# Reading a nanobody interface on a TusA-related sulfurtransferase

The nanobody covered a mostly helical surface on its target, a TusA-related sulfurtransferase from Planctomycetia. Two helical stretches and a neighboring loop presented a mixture of hydrophobic and charged side chains. All structures and binding outcomes described here were computed rather than measured.

Target sequence: MKVHSLNCQGMNCPMPIVELTKAARTLSEGDQIEVTATDMAFKPDVEAWARRMGHQITSYESDGEVQKAVISLGPPK

Starting nanobody: QLQLVESGGGLVQAGGSMRLSCAASRNVDHYFVGWHRQAPGKQRELVAKIFRDNPEYADSVKGRFTISRDNTKNTVYLQMNSLKVEDTAVYYCAALDFFTFETYWGQGTQVTVSS

Predicted structure:
């Protein structure tokens, strides 16, 4: 199991999701991505992305400015 | 699989207006949707694209063309005003899925601008 960290702070929609897609392609089922972002659209977008791609968001936290999500990768589609 | 169907093309006099439609088979909220055109003997070029409420335009059409969408109909429009003979081309709708990076193309619609 690998844990991949992404810093997407300062990126606007849809760039954090583009980076998640790129990262997921280099990883395998069961690997994790820890991503930080500041765009207000990030939470609904990452939820839609994970659902569509078959991944699971295992945690989500926000301090009001920086959001952090942990995503566990599902099987390839 | 996303399907795209263009309509609205035809013959128009220079200085005239025309609206193209691109009907999608599903919601395209997670797609970049755009119009490309290809004139005879030239490479296909991006004309306009829209992501949610954020349009972008090629310099050659700024101020003359407007891209918009109607989410209730899953349709993207290209309003073309002040048409010039050099706007003559086959216009294609394209959608890039930013979840998968897959690109889908329509069959194209001919726009002919006569002087």
């Amino acid at each position: 199991m690998k844990v991949h960290s992404l810093n997407c702070q300062g990126m606007n929609c849809p760039m954090p999701i583009v980076e998640l897609t790129k990262a997921a392609r280099t990883l395998s089922e069961g690997d994790q991505i820890e991503v930080t972002a500041t765009d207000m659209a990030f939470k609904p977008d990452v939820e839609a992305w994970a659902r569509r791609m078959g991944h699971q968001i295992t945690s989500y936290e926000s301090d009001g400015e920086v959001q952090k999500a942990v995503i566990s990768l599902g099987p390839p589609k | 699989q996303l399907q795209l169907v263009e309509s609205g093309g035809g013959l128009v006099q220079a200085g005239g207006s025309m609206r193209l439609s691109c009907a999608a088979s599903r919601n395209v909220d997670h797609y970049f949707v755009g119009w490309h055109r290809q004139a005879p003997g030239k490479q296909r070029e991006l004309v306009a694209k829209i992501f949610r409420d954020n349009p972008e335009y090629a310099d050659s059409v700024k101020g003359r063309f407007t891209i918009s969408r109607d989410n209730t109909k899953n349709t993207v429009y290209l309003q073309m005003n002040s048409l010039k003979v050099e706007d003559t081309a086959v216009y294609y709708c394209a959608a890039l899925d930013f979840f998968t990076f897959e690109t889908y193309w329509g069959q194209g619609t001919q726009v002919t601008v006569s002087s």

Residues are numbered sequentially along each chain, not by an antibody scheme. Most starting contacts came from residues 97 to 101 in the binder's third complementarity-determining region (CDR3). Binder Phe32 in CDR1 and Phe51 in CDR2 met the target's loop. Both chains had an arginine at position 52. Each variant was compared with the incumbent, the best design up to that point.

## 1. Phe99Asp

Swapped into the incumbent, Phe99Asp severely impaired predicted binding. In CDR3, Phe99 had rested against target Ile17, Ala48, Trp49 and Arg52, while its backbone hydrogen-bonded to target Thr21. With aspartate, the binder could not be placed reliably. A short, charged side chain is costly to remove from water and probably could not replace a ring on this largely nonpolar patch.

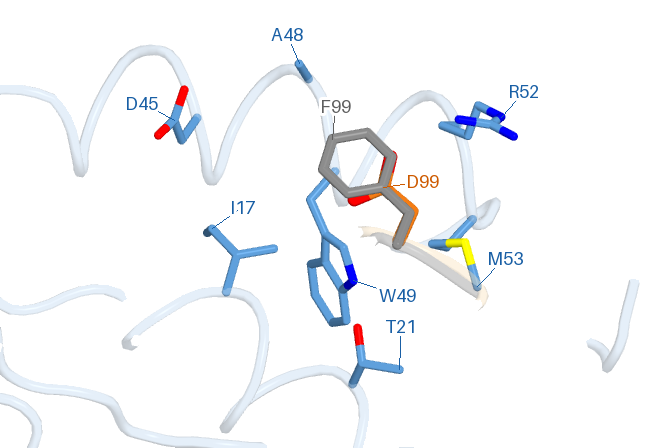
Phe99Asp laid onto the earlier pose, with the old side chain gray, the new one orange, and target Ile17, Thr21, Asp45, Ala48, Trp49, Arg52 and Met53 blue. Dashes in these pictures mark polar contacts in a single prediction; the discussion ignores those that don't recur across predictions.

## 2. Phe101Ala

The Phe101Ala variant looked like a worse binder than the incumbent in the predictions. This CDR3 ring had lain along one target helix, touching Val18, Thr21, Lys22 and Arg25. The alanine variant had no dependable pose. Lysine and arginine offer hydrocarbon stems for packing, and a lone methyl group was probably too short to cover them.

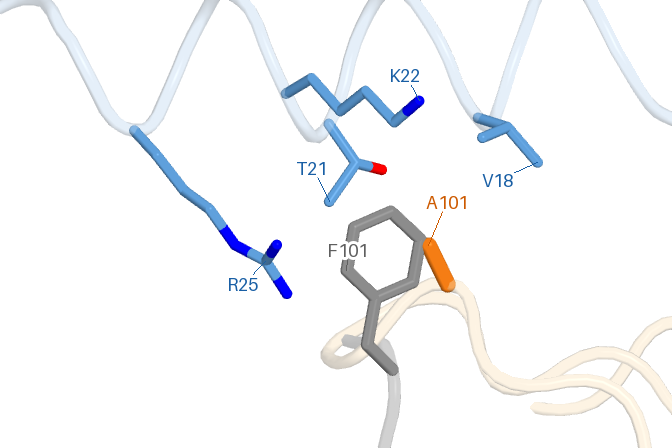
Phe101Ala beside target Val18, Thr21, Lys22 and Arg25.

## 3. Asp97Gln

Here is what Asp97Gln did to the binder: it lowered predicted affinity sharply. Asp97 in CDR3 had formed a salt bridge with target Arg52, and the glutamine variant found no convincing placement. Glutamine can form hydrogen bonds but carries no charge, so it apparently gave up the ion pair without supplying anything in return.

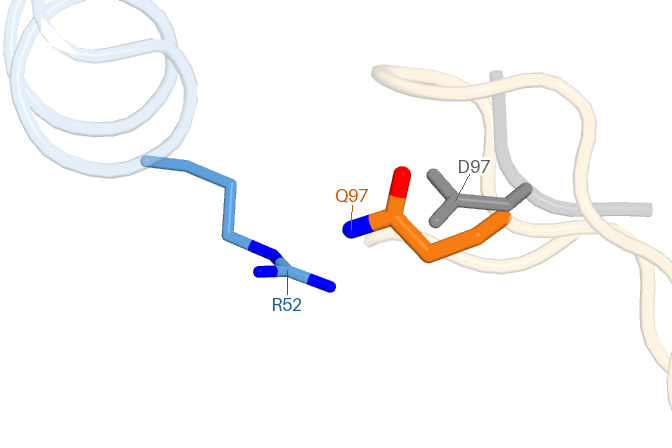
Asp97Gln beside target Arg52.

## 4. Phe101Leu

Bearing Phe101Leu, the binder was predicted to bind more strongly. Leucine kept the contacts with target Val18, Thr21 and Arg25, though not with Lys22. Its branched side chain may have fitted the helix more comfortably than a flat ring, while retaining the reach that alanine lacked. Leu101 was carried forward.

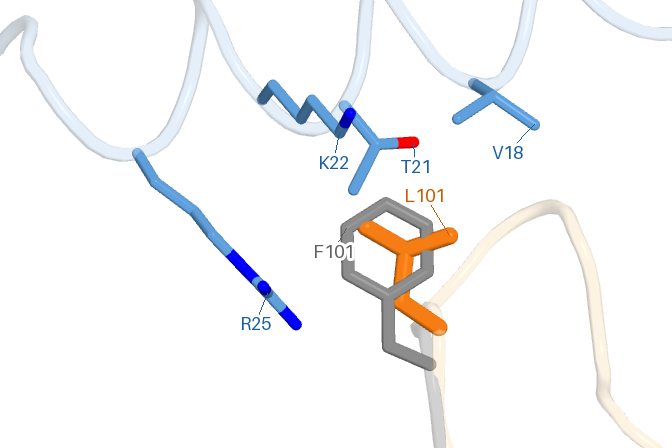
Phe101Leu with target Val18, Thr21, Lys22 and Arg25.

## 5. Asp97Tyr

Once Asp97Tyr was introduced, the modelled interaction weakened. The salt bridge to target Arg52 gave way to a glancing contact. Binder Leu101 picked up packing against target Lys22, but in this setting that seemed too little compensation. The incumbent kept its aspartate.

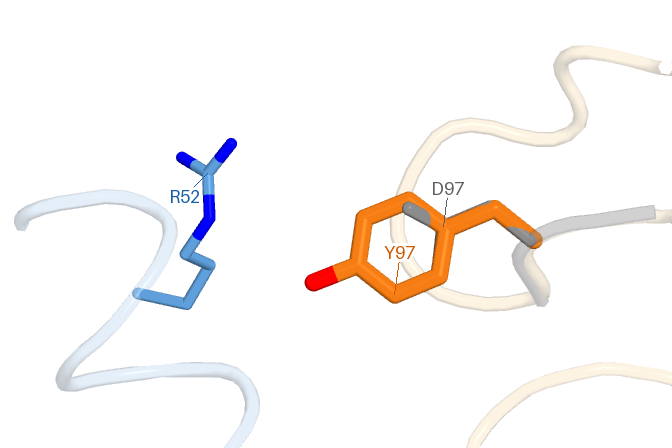
Asp97Tyr beside target Arg52.

## 6. Phe99Val

Placed in the incumbent, Phe99Val greatly impaired computed binding. Phenylalanine had spanned target Ile17 on one helix and Ala48, Trp49 and Arg52 on the other, whereas valine yielded no trustworthy pose. Because valine is also nonpolar, the result suggested that this site needed size and shape as well as hydrophobicity.

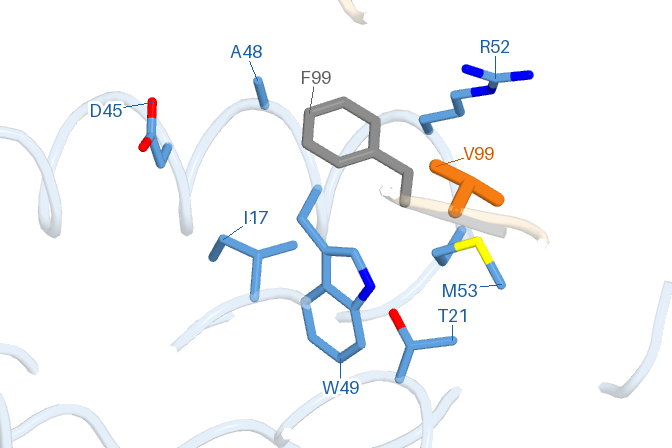
Phe99Val with target Ile17, Thr21, Asp45, Ala48, Trp49, Arg52 and Met53.

## 7. Asp97Ser

The Asp97Ser variant was predicted to be a worse binder than the incumbent. Where aspartate had paired with target Arg52, serine made no consistent contact with the target. Its small, neutral side chain probably offered neither the charge nor the reach to hold the arginine.

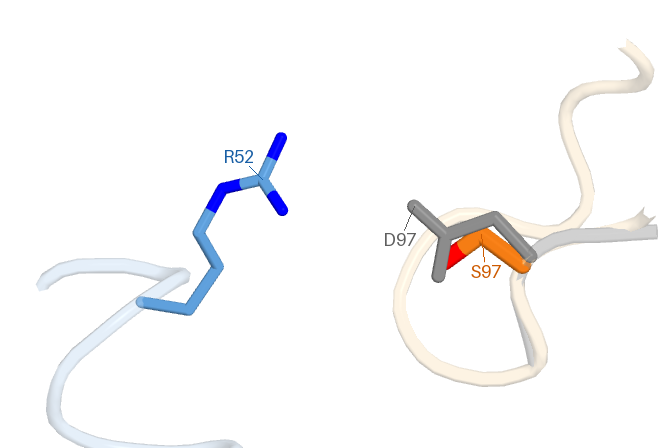
Asp97Ser beside target Arg52.

## 8. Arg52Glu

The effect of binder Arg52Glu was a large drop in predicted affinity. This CDR2 arginine had formed a salt bridge with target Asp45, which glutamate would be expected to repel. The binder shifted, and its Glu52 instead paired with target Arg52 and touched target Ala48.

In the new pose, binder His30, Phe32 and Lys49 met target Arg52, Ile17 and Cys13, respectively, and binder Arg26 no longer lay near the like charge of target Arg52. However, binder Phe51 lost its packing against target Cys13 and Pro14. The new contacts apparently could not make up for the original arrangement.

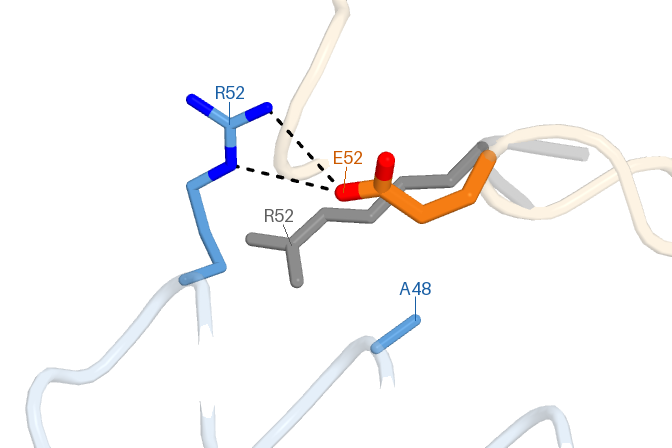
Binder Arg52Glu with target Ala48 and Arg52, the old binder laid onto the new pose.

## 9. Phe98Ile

Carrying Phe98Ile, the binder was expected to hold the target more strongly. This CDR3 position touched target Pro14 and Ile17 both before and after, so the contacts alone did not explain the gain. A more compact side chain may have been easier to accommodate. Ile98 joined Leu101 in the incumbent.

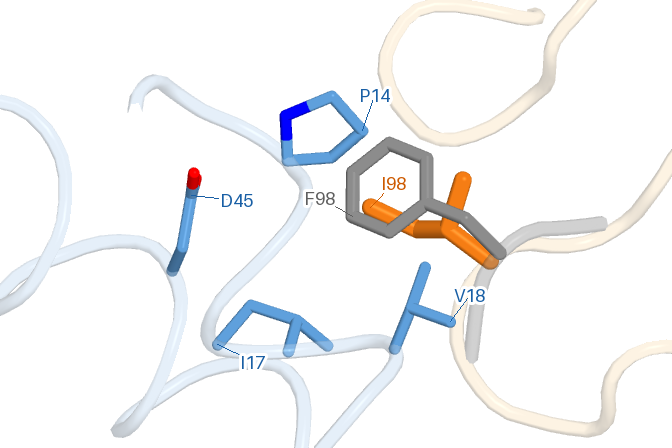
Phe98Ile with target Pro14, Ile17, Val18 and Asp45.

## 10. Asp97Tyr

Once Asp97Tyr was introduced alongside Ile98, the predicted interaction strengthened. Tyrosine replaced the salt bridge with a hydrogen bond to target Arg52. The backbone of binder Ile98 also gained a hydrogen bond to target Thr21, and binder Phe99 reached target Met53.

The same mutation had lost ground in variant 5, which differed only in having Phe98. The smaller neighbor may have let CDR3 settle in a way that suited tyrosine, a reminder that a mutation's value can depend on its surroundings. Tyr97 was kept.

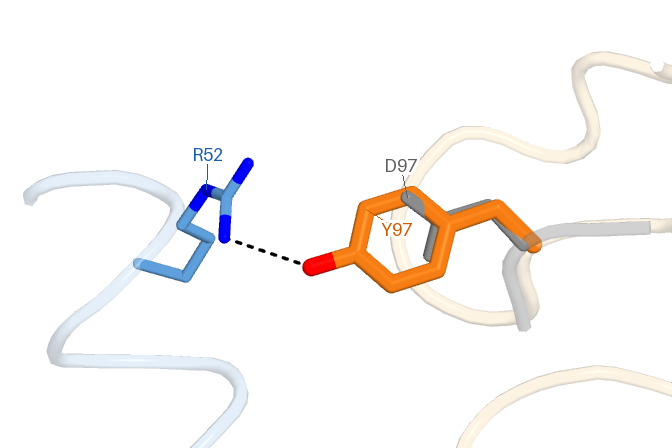
Asp97Tyr with target Arg52.

## 11. Ile98Lys

Swapped into the incumbent, Ile98Lys badly impaired modelled binding. In the incumbent, Ile98 lay against target Pro14, Ile17 and Val18, with its backbone bonded to target Thr21. Lysine left the binder without a credible pose, plausibly because it brought a long, charged side chain into nonpolar surroundings.

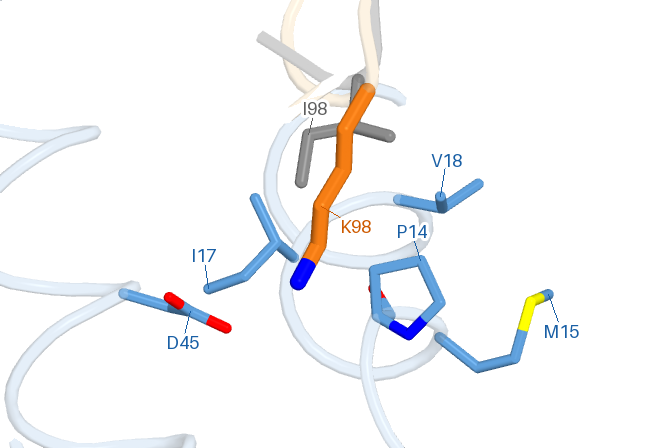
Ile98Lys laid onto the earlier pose, with target Pro14, Met15, Ile17, Val18 and Asp45.

## 12. Phe51Tyr

The Phe51Tyr variant looked like a far worse binder than the incumbent in the computation. Either ring at this CDR2 position packed against target Cys13 and Pro14, leaving the loss unexplained by contacts. One possibility was that the added hydroxyl became buried without a hydrogen-bonding partner.

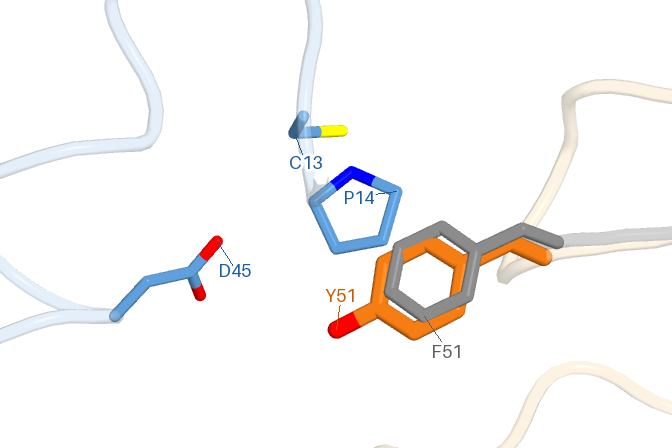
Phe51Tyr with target Cys13, Pro14 and Asp45.

## 13. Leu101Val

What Leu101Val did was lower predicted affinity steeply. The incumbent's leucine had touched target Val18, Thr21 and Lys22, but with valine no reliable complex emerged. Valine is one carbon shorter and branches closer to the backbone, so it probably fell short of the helix.

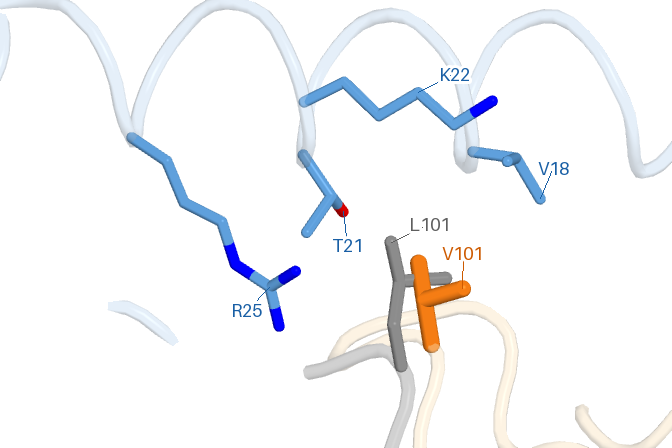
Leu101Val with target Val18, Thr21, Lys22 and Arg25.

## 14. Ile98Val

Bearing Ile98Val, the binder bound with about the same predicted strength. Valine preserved the packing against target Pro14, Ile17 and Val18 and the backbone hydrogen bond to target Thr21. Isoleucine's extra carbon therefore seemed dispensable. With no clear gain, the incumbent retained Ile98.

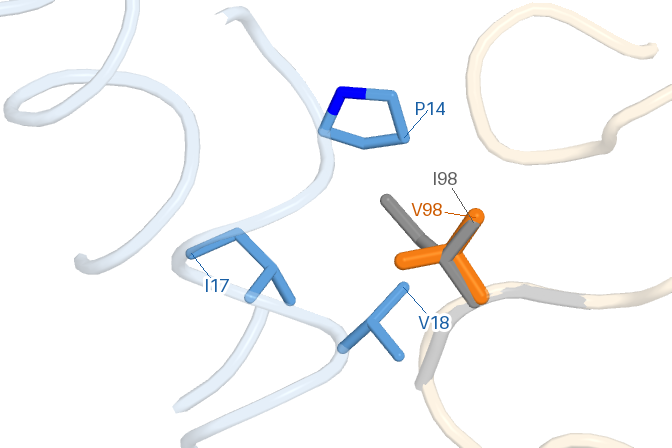
Ile98Val with target Pro14, Ile17 and Val18.

## 15. Phe99Gln

Once Phe99Gln was introduced, the computed interaction weakened greatly. The ring had contacted target Ile17, Ala48, Trp49, Arg52 and Met53, and without it the binder's placement became uncertain. Glutamine reaches farther than valine, but its flexible, polar side chain was probably a poor substitute for a broad nonpolar face.

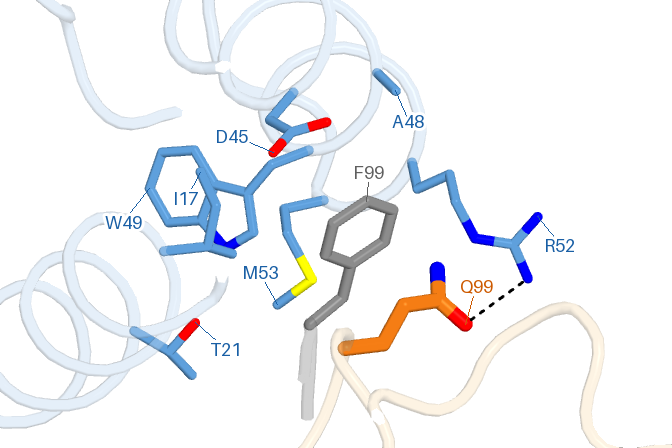
Phe99Gln with target Ile17, Thr21, Asp45, Ala48, Trp49, Arg52 and Met53.

## 16. Ile98Thr

Swapped into the incumbent, Ile98Thr boosted predicted binding. Threonine kept the contacts with target Pro14 and Val18 and the backbone hydrogen bond to Thr21, but no longer packed against target Ile17. These contacts did not account for the gain. Threonine resembles valine in shape, and its hydroxyl may have suited a partly water-exposed position. Thr98 was kept.

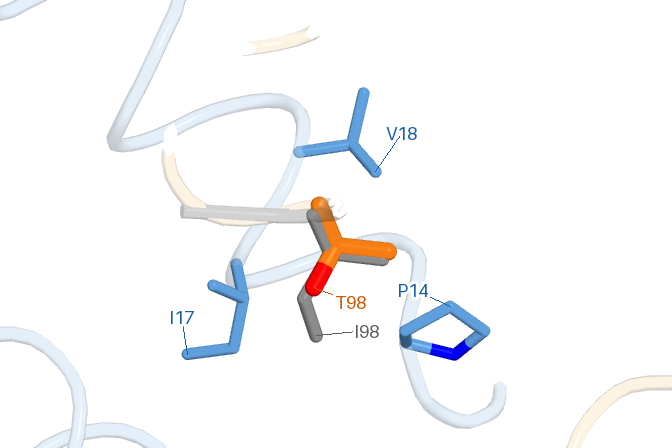
Ile98Thr with target Pro14, Ile17 and Val18.

## What the predictions favored

The best design overall was Asp97Tyr + Ile98Thr + Phe101Leu in terms of the last mutation kept at each position, or Asp97Tyr + Phe98Thr + Phe101Leu relative to the start. It had a confidently modelled interface and was predicted to bind far better than the starting nanobody.

Final nanobody: QLQLVESGGGLVQAGGSMRLSCAASRNVDHYFVGWHRQAPGKQRELVAKIFRDNPEYADSVKGRFTISRDNTKNTVYLQMNSLKVEDTAVYYCAALYTFTLETYWGQGTQVTVSS

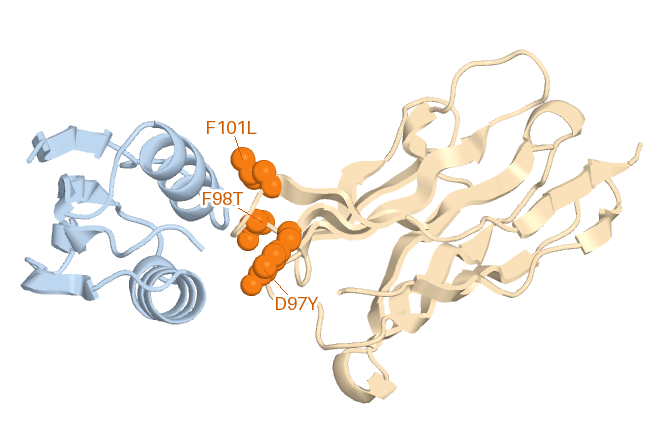
The final complex, with the target pale blue, the binder pale orange and the side chains that differ from the start as orange spheres.

The predictions favored an interface built around CDR3. Binder position 99 did best with phenylalanine spanning the target's two helices, and the smaller or polar replacements all fared far worse. Position 101 favored leucine along target Val18, Thr21, Lys22 and Arg25, ahead of both the bulkier ring and shorter side chains. Position 98 favored a compact, uncharged residue branched near the backbone, with threonine the best tried.

Binder position 97 depended on context. Aspartate led beside Phe98, but tyrosine overtook it beside Ile98. Tyr97 showed no clear target contact in the final complex, so its contribution may have been indirect.

In CDR2, the predictions favored keeping Phe51 against target Cys13 and Pro14, and binder Arg52 paired with target Asp45. The binder changes to avoid were a hydroxyl on the ring at 51, charge reversal at 52, a charged side chain at 98 or 99, loss of the ring at 99, and anything shorter than leucine at 101.